User: The target is a DUF397 domain-containing protein from Saccharothrix.

Target sequence: MPYTPSATARGWFKSSFSTASGDCVEVMFDGAVVQVRDTKDQGAGPVITVDAAAWDDFLGQLVSGSVEADGALAVLPGPRGGAILRARDEDTGLRYTRGEWEMFMRGVRAGEFTHSAVVARAS

Starting minibinder: NPEVDKEIARLPPLSAEQRAELRRRFSTDQLFVLFFDIVGERSKRKVATTDLAMRVVWAALERAKNQ

Here is the predicted structure of the unmutated complex.
């Protein structure tokens, strides 16, 4: 059975590049749904929830640099080069520092967060 | 800074007119960008709702009007 960072439906995982400094993007796969949170919340606050297909589309858009303006997820500029992640149909924004976002993006480019790829490896 | 977070939590809810005014001037995306820019790193808050963002942005606009 695969493990973190090749995440399973059982738990939250983060990029293999996010080994230092506390806060980071955490992701959980729960069937056909993907949930995203900040490590510091550890379940104390809201999470972003998005369909797995929409998540994978978003990741592709992030890598290409052309996130759709009316897509399911938005990445907005945060302070000092950070990022704000939100689902457009939800009433929540999550702030990440530049370093946190950079480590997440390195994981994205490495295929660590792509739902279809992770699920295929687990089967 | 916990004092900033306490100040934010105590902001009054906006009237329907105030919310409508913010919606005429700003998209939801812009409200989140403004919110996190206003609170900066002094806040430990990593999460915002649209309602909280509007209350903070409104307070900042009112402060700017009064110098």
């Amino acid at each position: 059975m695969p493990y973190t960072p090749s995440a399973t439906a059982r738990g939250w995982f983060k990029s293999s590049f996010s080994t230092a400094s506390g806060d980071c993007v955490e992701v959980m796969f729960d069937g056909a749904v993907v949930q995203v949170r900040d490590t510091k919340d550890q379940g104390a606050g809201p999470v972003i929830t998005v369909d797995a297909a929409a998540w994978d589309d978003f990741l592709g858009q992030l890598v290409s640099g052309s996130v759709e303006a009316d897509g399911a997820l938005a990445v907005l500029p945060g302070p000092r080069g950070g990022a704000i992640l939100r689902a457009r149909d939800e009433d929540t924004g999550l702030r990440y520092t530049r370093g946190e976002w950079e480590m997440f993006m390195r994981g994205v480019r490495a295929g660590e967060f792509t739902h279809s790829a992770v699920v295929a490896r687990a089967s | 800074n916990p004092e900033v977070d306490k100040e934010i939590a105590r902001l009054p809810p906006l009237s329907a007119e105030q919310r409508a005014e913010l919606r005429r001037r700003f998209s939801t995306d812009q409200l989140f960008v403004l919110f996190f820019d206003i609170v900066g790193e002094r806040s430990k808050r990593k999460v915002a709702t649209t309602d909280l963002a509007m209350r903070v942005v409104w307070a900042a606009l009112e402060r700017a009007k009064n110098q």

All structures and binding outcomes here are computed, not measured.

What does D29F/F32E/R45H/T49N do to the binder?

Advisor: In binder helix 3, D29 touches target L76 and forms salt bridges with R86 and R88, while F32 rests on target R86, T92 and G93. The R45 backbone hydrogen-bonds to target R95, and T49 grazes target D91. Predicted affinity is much lower, and no reliable pose emerges. Lost salt bridges and aromatic packing may both contribute.

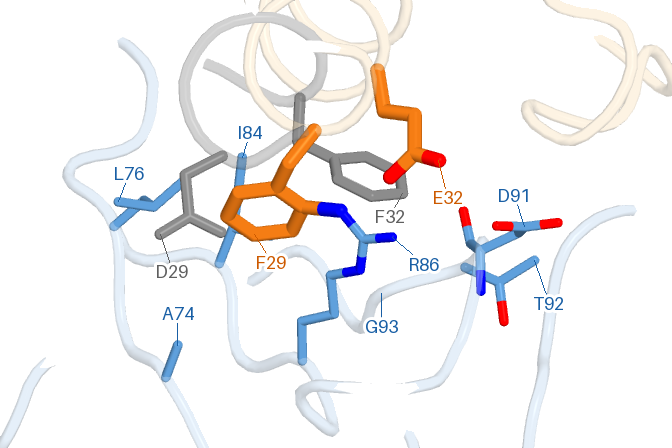
D29F/F32E near target L76, I84 and R86, with old side chains gray, new ones orange and target residues blue. Dashes in these pictures mark polar contacts in a single prediction; only those that persist from model to model count as bonds in the text.

User: What about F35W/K46R/A48L/A53V?

Advisor: F35 and A53 have no steady target contact. Loop residue K46 pairs with target D23 and E100 and touches D38, and the backbones of K46 and A48 bond to target R95 and G93, respectively. Predicted affinity is higher, making this the best design so far. W35 reaches target I84, L48 meets target I84 and R95, and R46 adds a salt bridge to target D38, while V53 stays off the interface. Better burial of hydrophobic I84 may help, though the mutations are not separated here.

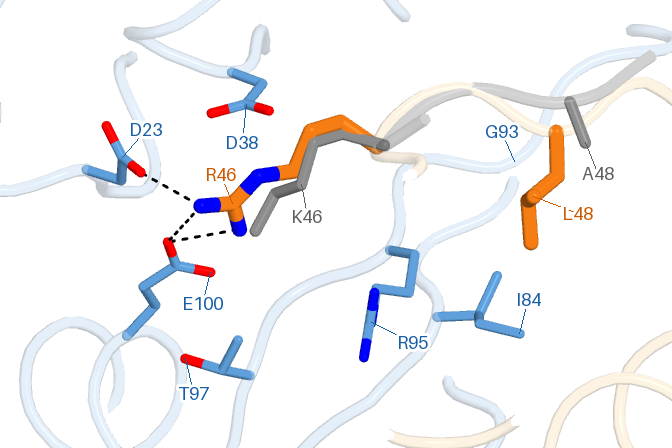
K46R/A48L with target D23, D38, I84, R95 and E100.

User: Building on that, what does K44G do?

Advisor: K44, in the binder's loop, only brushes target R95. The mutation is predicted to be tolerated, with about the same affinity, and is not kept. Glycine also brushes R95, and binder E41 gains a salt bridge to it. The lysine side chain seems dispensable.

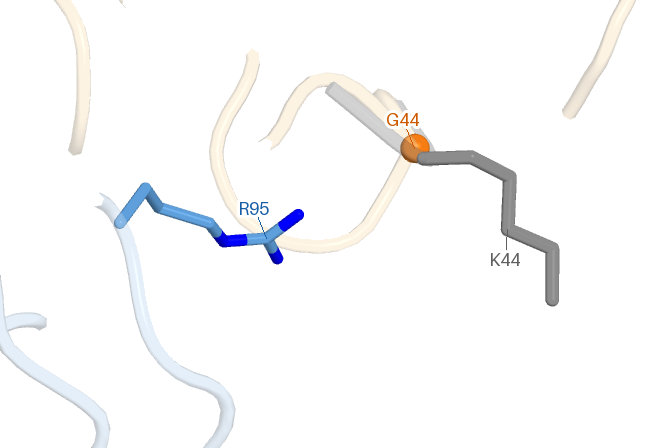
K44G beside target R95.

User: And D29W/F32Q/W35A/T50K?

Advisor: D29 contacts target L76 and R88, F32 covers target L76, I84 and R86, and W35 also meets I84. T50, in helix 4, hydrogen-bonds to target D91. The calculation strongly disfavors this variant and cannot place it with confidence. Stripping aromatic cover from I84 while losing polar bonds is a plausible cause.

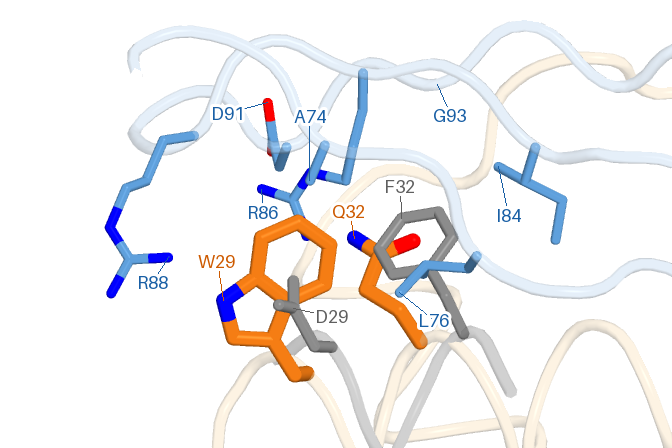
D29W/F32Q with target L76, I84, R86 and R88.

User: How does D29A/V33A/T49V fare?

Advisor: D29 and V33 both lie against target L76, with D29 also pairing with R88. T49 skims target D91 and T92. Predicted affinity is far lower, with no dependable pose. The alanines may leave L76 exposed and R88 without its partner, though T49V could also matter.

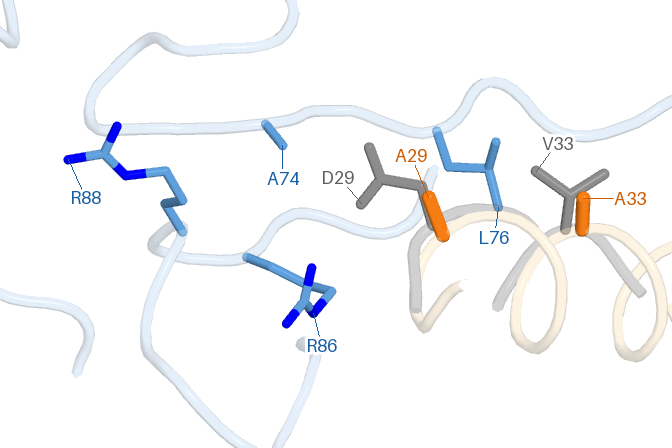
D29A/V33A with target L76, R86 and R88.

User: What happens with F32H/V33M/D37L/S43D?

Advisor: F32 and V33 share target L76, D37 grazes target P79, and the S43 backbone bonds to target R95. The combination is predicted to be very damaging, and its placement is uncertain. Histidine may be too polar to replace F32, but the other mutations confound that reading.

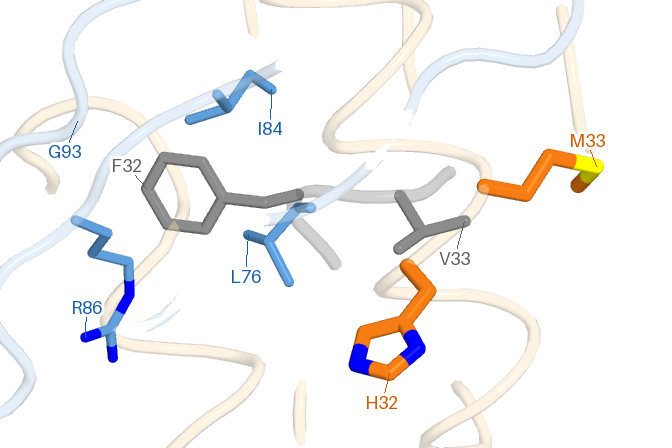
F32H/V33M laid onto the earlier design's pose, near target L76, I84 and R86.

User: What about T28Y/G40D/T50Y?

Advisor: T28 leans on target R86, the backbone of loop residue G40 bonds to target R95, and T50 bonds to target D91 through both backbone and side chain. Predicted affinity is much lower. Y28 still meets R86, both backbone bonds persist, and D40 gains a salt bridge to target R80, while Y50 trades its side-chain bond for packing. That loss, or loop strain from replacing glycine, may contribute, but the contacts hardly explain so large a drop.

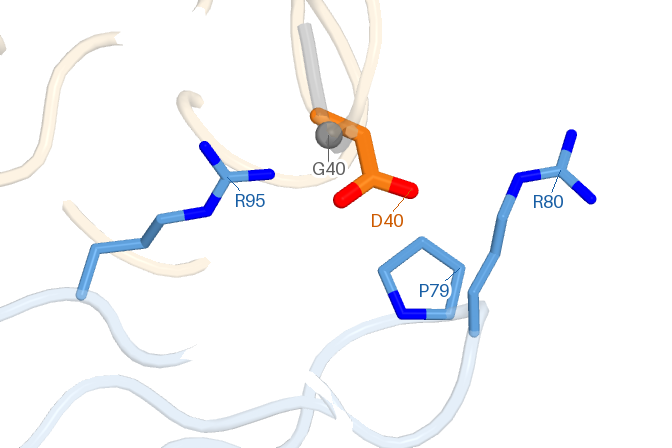
G40D with target P79, R80 and R95.

User: What does the reversion R46K do?

Advisor: R46 forms salt bridges with target D23, D38 and E100, close to the like charge of target K40. Predicted affinity is essentially unchanged, so arginine stays. Lysine keeps the E100 bridge and the backbone bond, and still touches D23 and D38, though it sits near target R95's positive charge. Either cation seems to suit this acidic patch, suggesting that K46R did not drive the earlier gain.

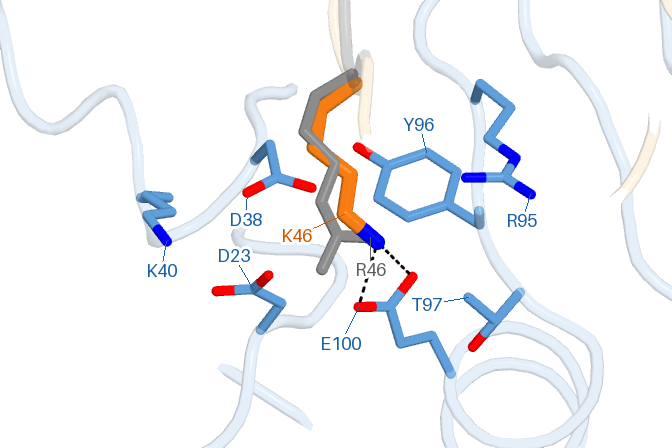
R46K among target D23, D38, K40, R95 and E100.

User: And V47E?

Advisor: V47, on the binder's short strand, rests against target P46. The calculation disfavors the mutation. Glutamate still touches P46 but lies close to target D38 and D41, so charge repulsion is the likely cost.

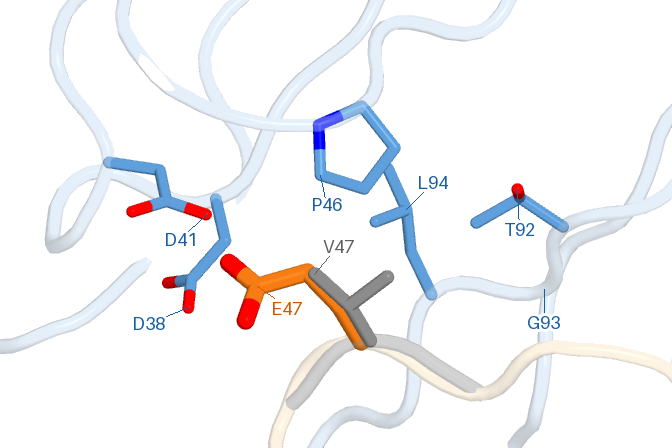
V47E with target D38, D41 and P46.

User: How about G40A?

Advisor: G40 sits just past helix 3, bonding through its backbone to target R95. This mutation alone is predicted to be severely damaging, leaving no trustworthy pose. Alanine has the same backbone bonding groups, so the loop probably needs a conformation or a tight fit that glycine allows best.

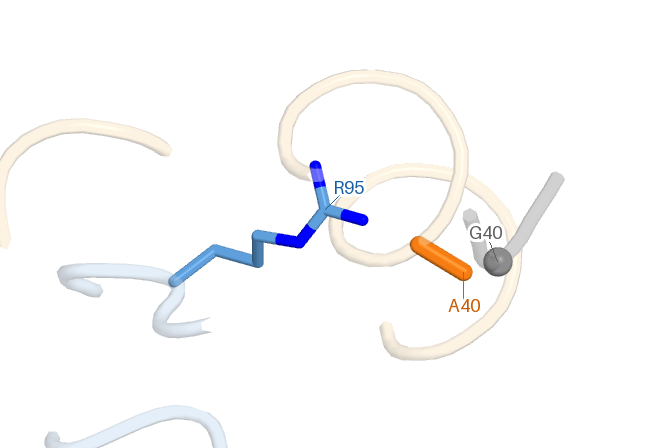
G40A laid onto the earlier design's pose, beside target R95.

User: What comes of S43Q/R46N/T50K?

Advisor: S43 bonds to target R95, R46 engages the target's acidic patch, and T50 bonds to target D91. Predicted affinity is lower. The backbone bonds survive, N46 hydrogen-bonds to target D38 and R95, and binder E41 picks up target T97 and R98. However, the salt bridges at 46 and the side-chain bond at 50 disappear, which probably outweighs those gains.

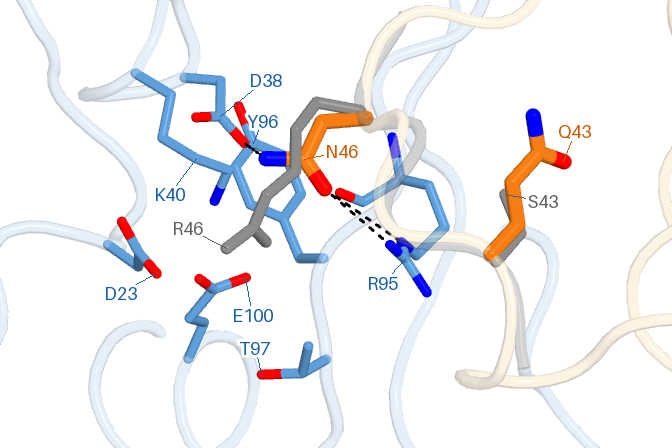
S43Q/R46N with target D23, D38, R95 and E100.

User: What does F32W do?

Advisor: F32 lies across target L76, I84 and R86. The calculation strongly disfavors tryptophan here. It keeps those partners and adds target T92 and G93, but binder T28 loses target R86 and binder L48 loses target I84. The larger ring seems to disturb its neighbors, so touching more of the target need not mean fitting better.

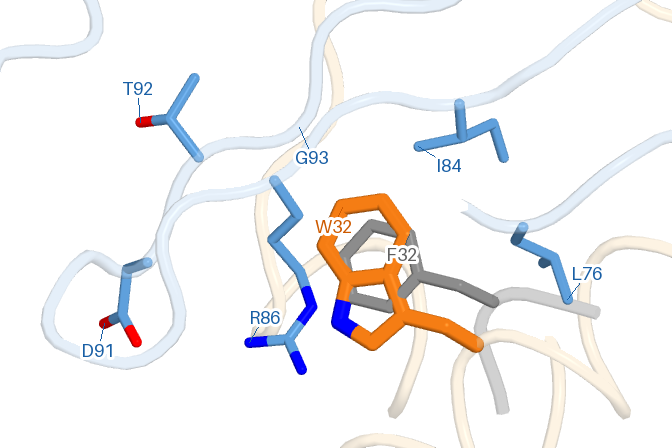
F32W with target L76, I84, R86, T92 and G93.

User: And F32W/F36I/G40Q?

Advisor: Besides F32's packing and G40's backbone bond, this involves F36, which covers target P77, G78, G82, A83 and I84. Predicted affinity is far lower, without a credible pose. F32W and another replacement of G40 are each disfavored alone, so this says little about F36I itself.

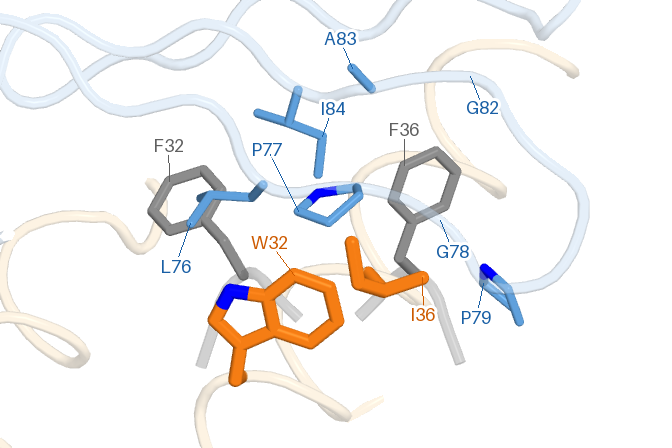
F32W/F36I laid onto the earlier design's pose, near target L76, P77, G78 and I84.

User: How does F32D/L48F/T50V fare?

Advisor: F32 and L48 both contact target I84, L48 also touches target R95, and T50 bonds to target D91. The set is predicted to be highly damaging, and no clear binding mode emerges. Possible causes include a charge on a hydrophobic patch, crowding at 48 and the loss of threonine's hydroxyl.

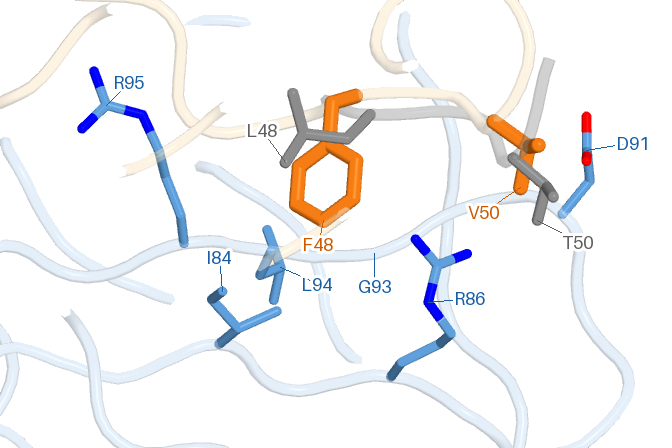
L48F/T50V with target I84, D91, G93 and R95.

User: What about F32V/F36Y/S43K/R46K?

Advisor: Both phenylalanines meet target I84 and nearby residues, while S43 and R46 bond to target R95. Predicted affinity is much lower, and the pose is unresolved. Since R46K is tolerated alone, suspicion falls on the altered aromatic packing or on a new positive charge near R95.

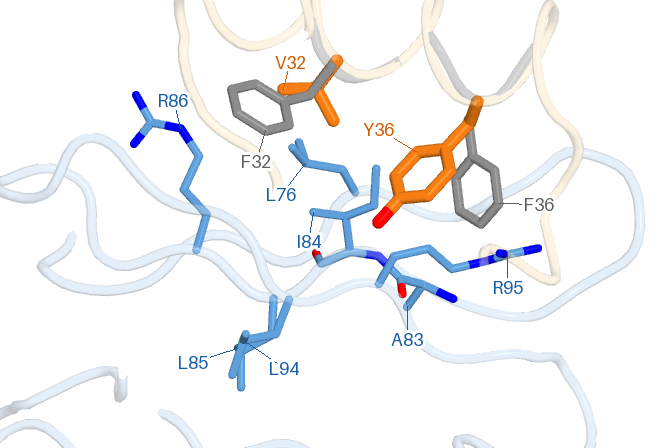
F32V/F36Y laid onto the earlier design's pose, near target L76, I84, R86 and R95.

User: And D29L/G40K/L48F?

Advisor: D29 pairs with target R88, G40 bonds to target R95, and L48 lies against target I84 and R95. This variant is heavily disfavored by the calculation and has no reliable placement. Losing glycine could be enough, judging by G40A, though the missing acid and the bulkier residue 48 may add to it.

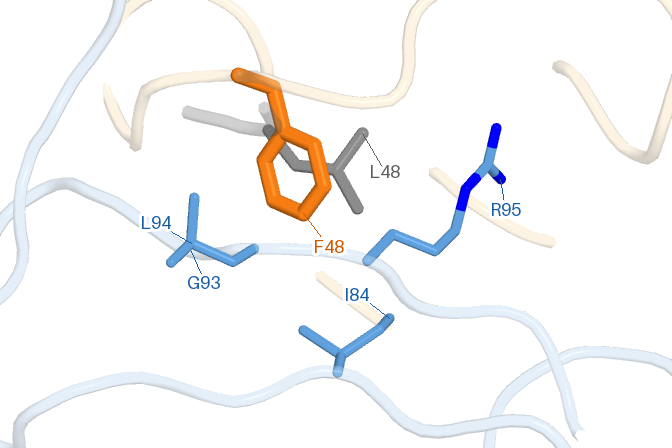
L48F with target I84, G93, L94 and R95.

User: What does E41W do?

Advisor: E41, in the binder's loop, makes only glancing contact with target R95. The mutation is predicted to be advantageous and joins the best design so far. W41 hydrogen-bonds to the backbone of target P79 and nestles against P79, R80, R95, Y96 and T97. Elsewhere, binder V47 gains target L94, while binder F36 and L48 lose target P77 and R95, respectively. The indole probably suits this underused surface by offering both a broad face and a hydrogen-bond donor.

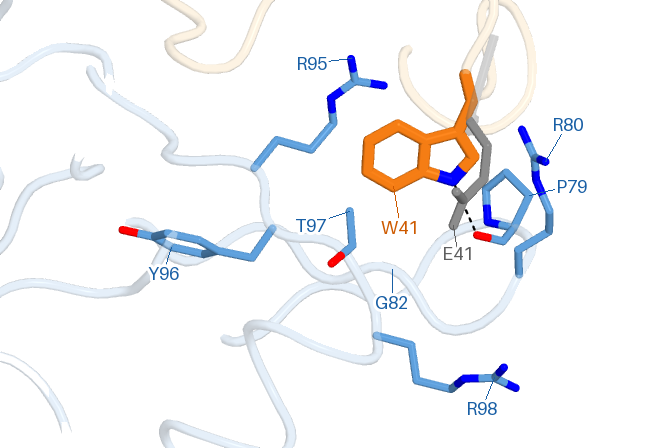
E41W with target P79, R80, R95, Y96 and T97.

User: From there, how about L48Y?

Advisor: L48 touches target I84 and pairs its backbone with target G93. Predicted affinity is far lower, with no convincing pose. Tyrosine may be too bulky for this spot, which would also fit the variants containing L48F.

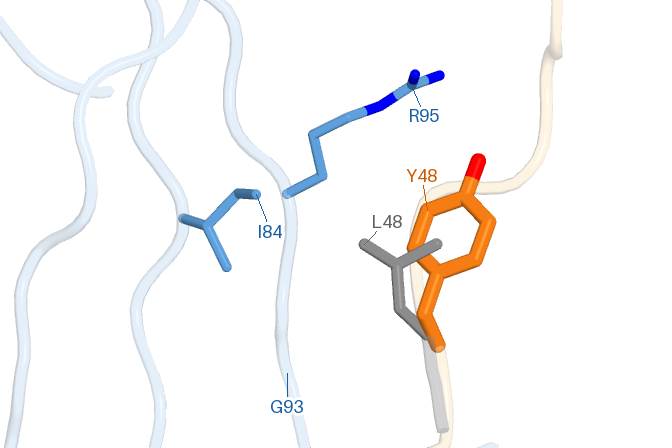
L48Y with target I84, G93 and R95.

User: What happens with R19E/D37N/K65R?

Advisor: R19 in helix 2 and K65 in helix 4 lack steady target contacts, and D37 only skims target P79. The calculation favors this variant, and it is carried forward. N37 still just skims P79 and the other two remain off the interface, so the contacts do not explain the gain.

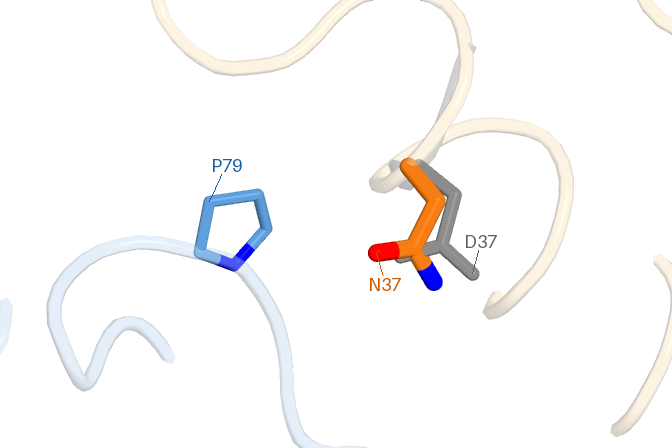
D37N beside target P79.

User: Which design is best overall?

Advisor: The one carrying R19E/F35W/D37N/E41W/K46R/A48L/A53V/K65R. Its predicted affinity is much higher than the starting binder's, and its interface is modelled with confidence.

Final sequence: NPEVDKEIARLPPLSAEQEAELRRRFSTDQLFVLWFNIVGWRSKRRVLTTDLVMRVVWAALERARNQ

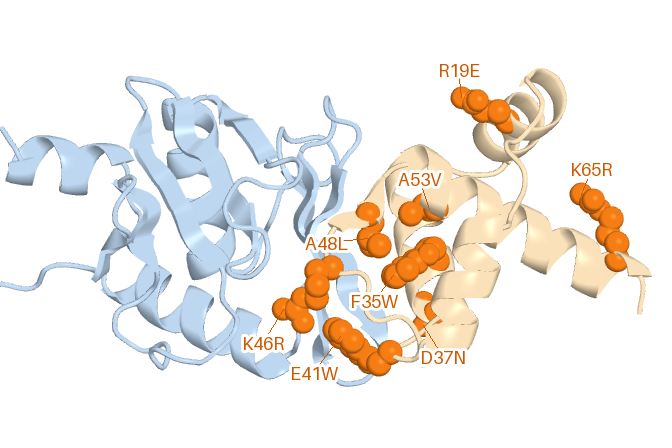
The whole final complex, with the target pale blue, the binder pale orange and side chains that differ from the start as orange spheres.

User: What does this target want from a binder?

Advisor: The predictions favor closely fitted hydrophobic cover over target L76, I84 and their neighbors, supplied by binder F32, V33, F36 and L48. Beside it, they favor tryptophan at binder 41, against target P79, R80 and R95 to T97. Binder W35 also rests on R95 in the final model.

The binder's loop and strand hold target R95 and G93 through backbone hydrogen bonds. There, the predictions favor glycine at 40, arginine or lysine at 46 facing target D23, D38 and E100, and a nonpolar valine at 47. The favored designs also keep an acid at 29 for target R86 and R88 and threonine at 50 for target D91, though neither position is mutated alone.

The clearest things to avoid, by the calculation, are oversized rings at binder 32 or 48, a side chain at 40 and a negative charge at 47.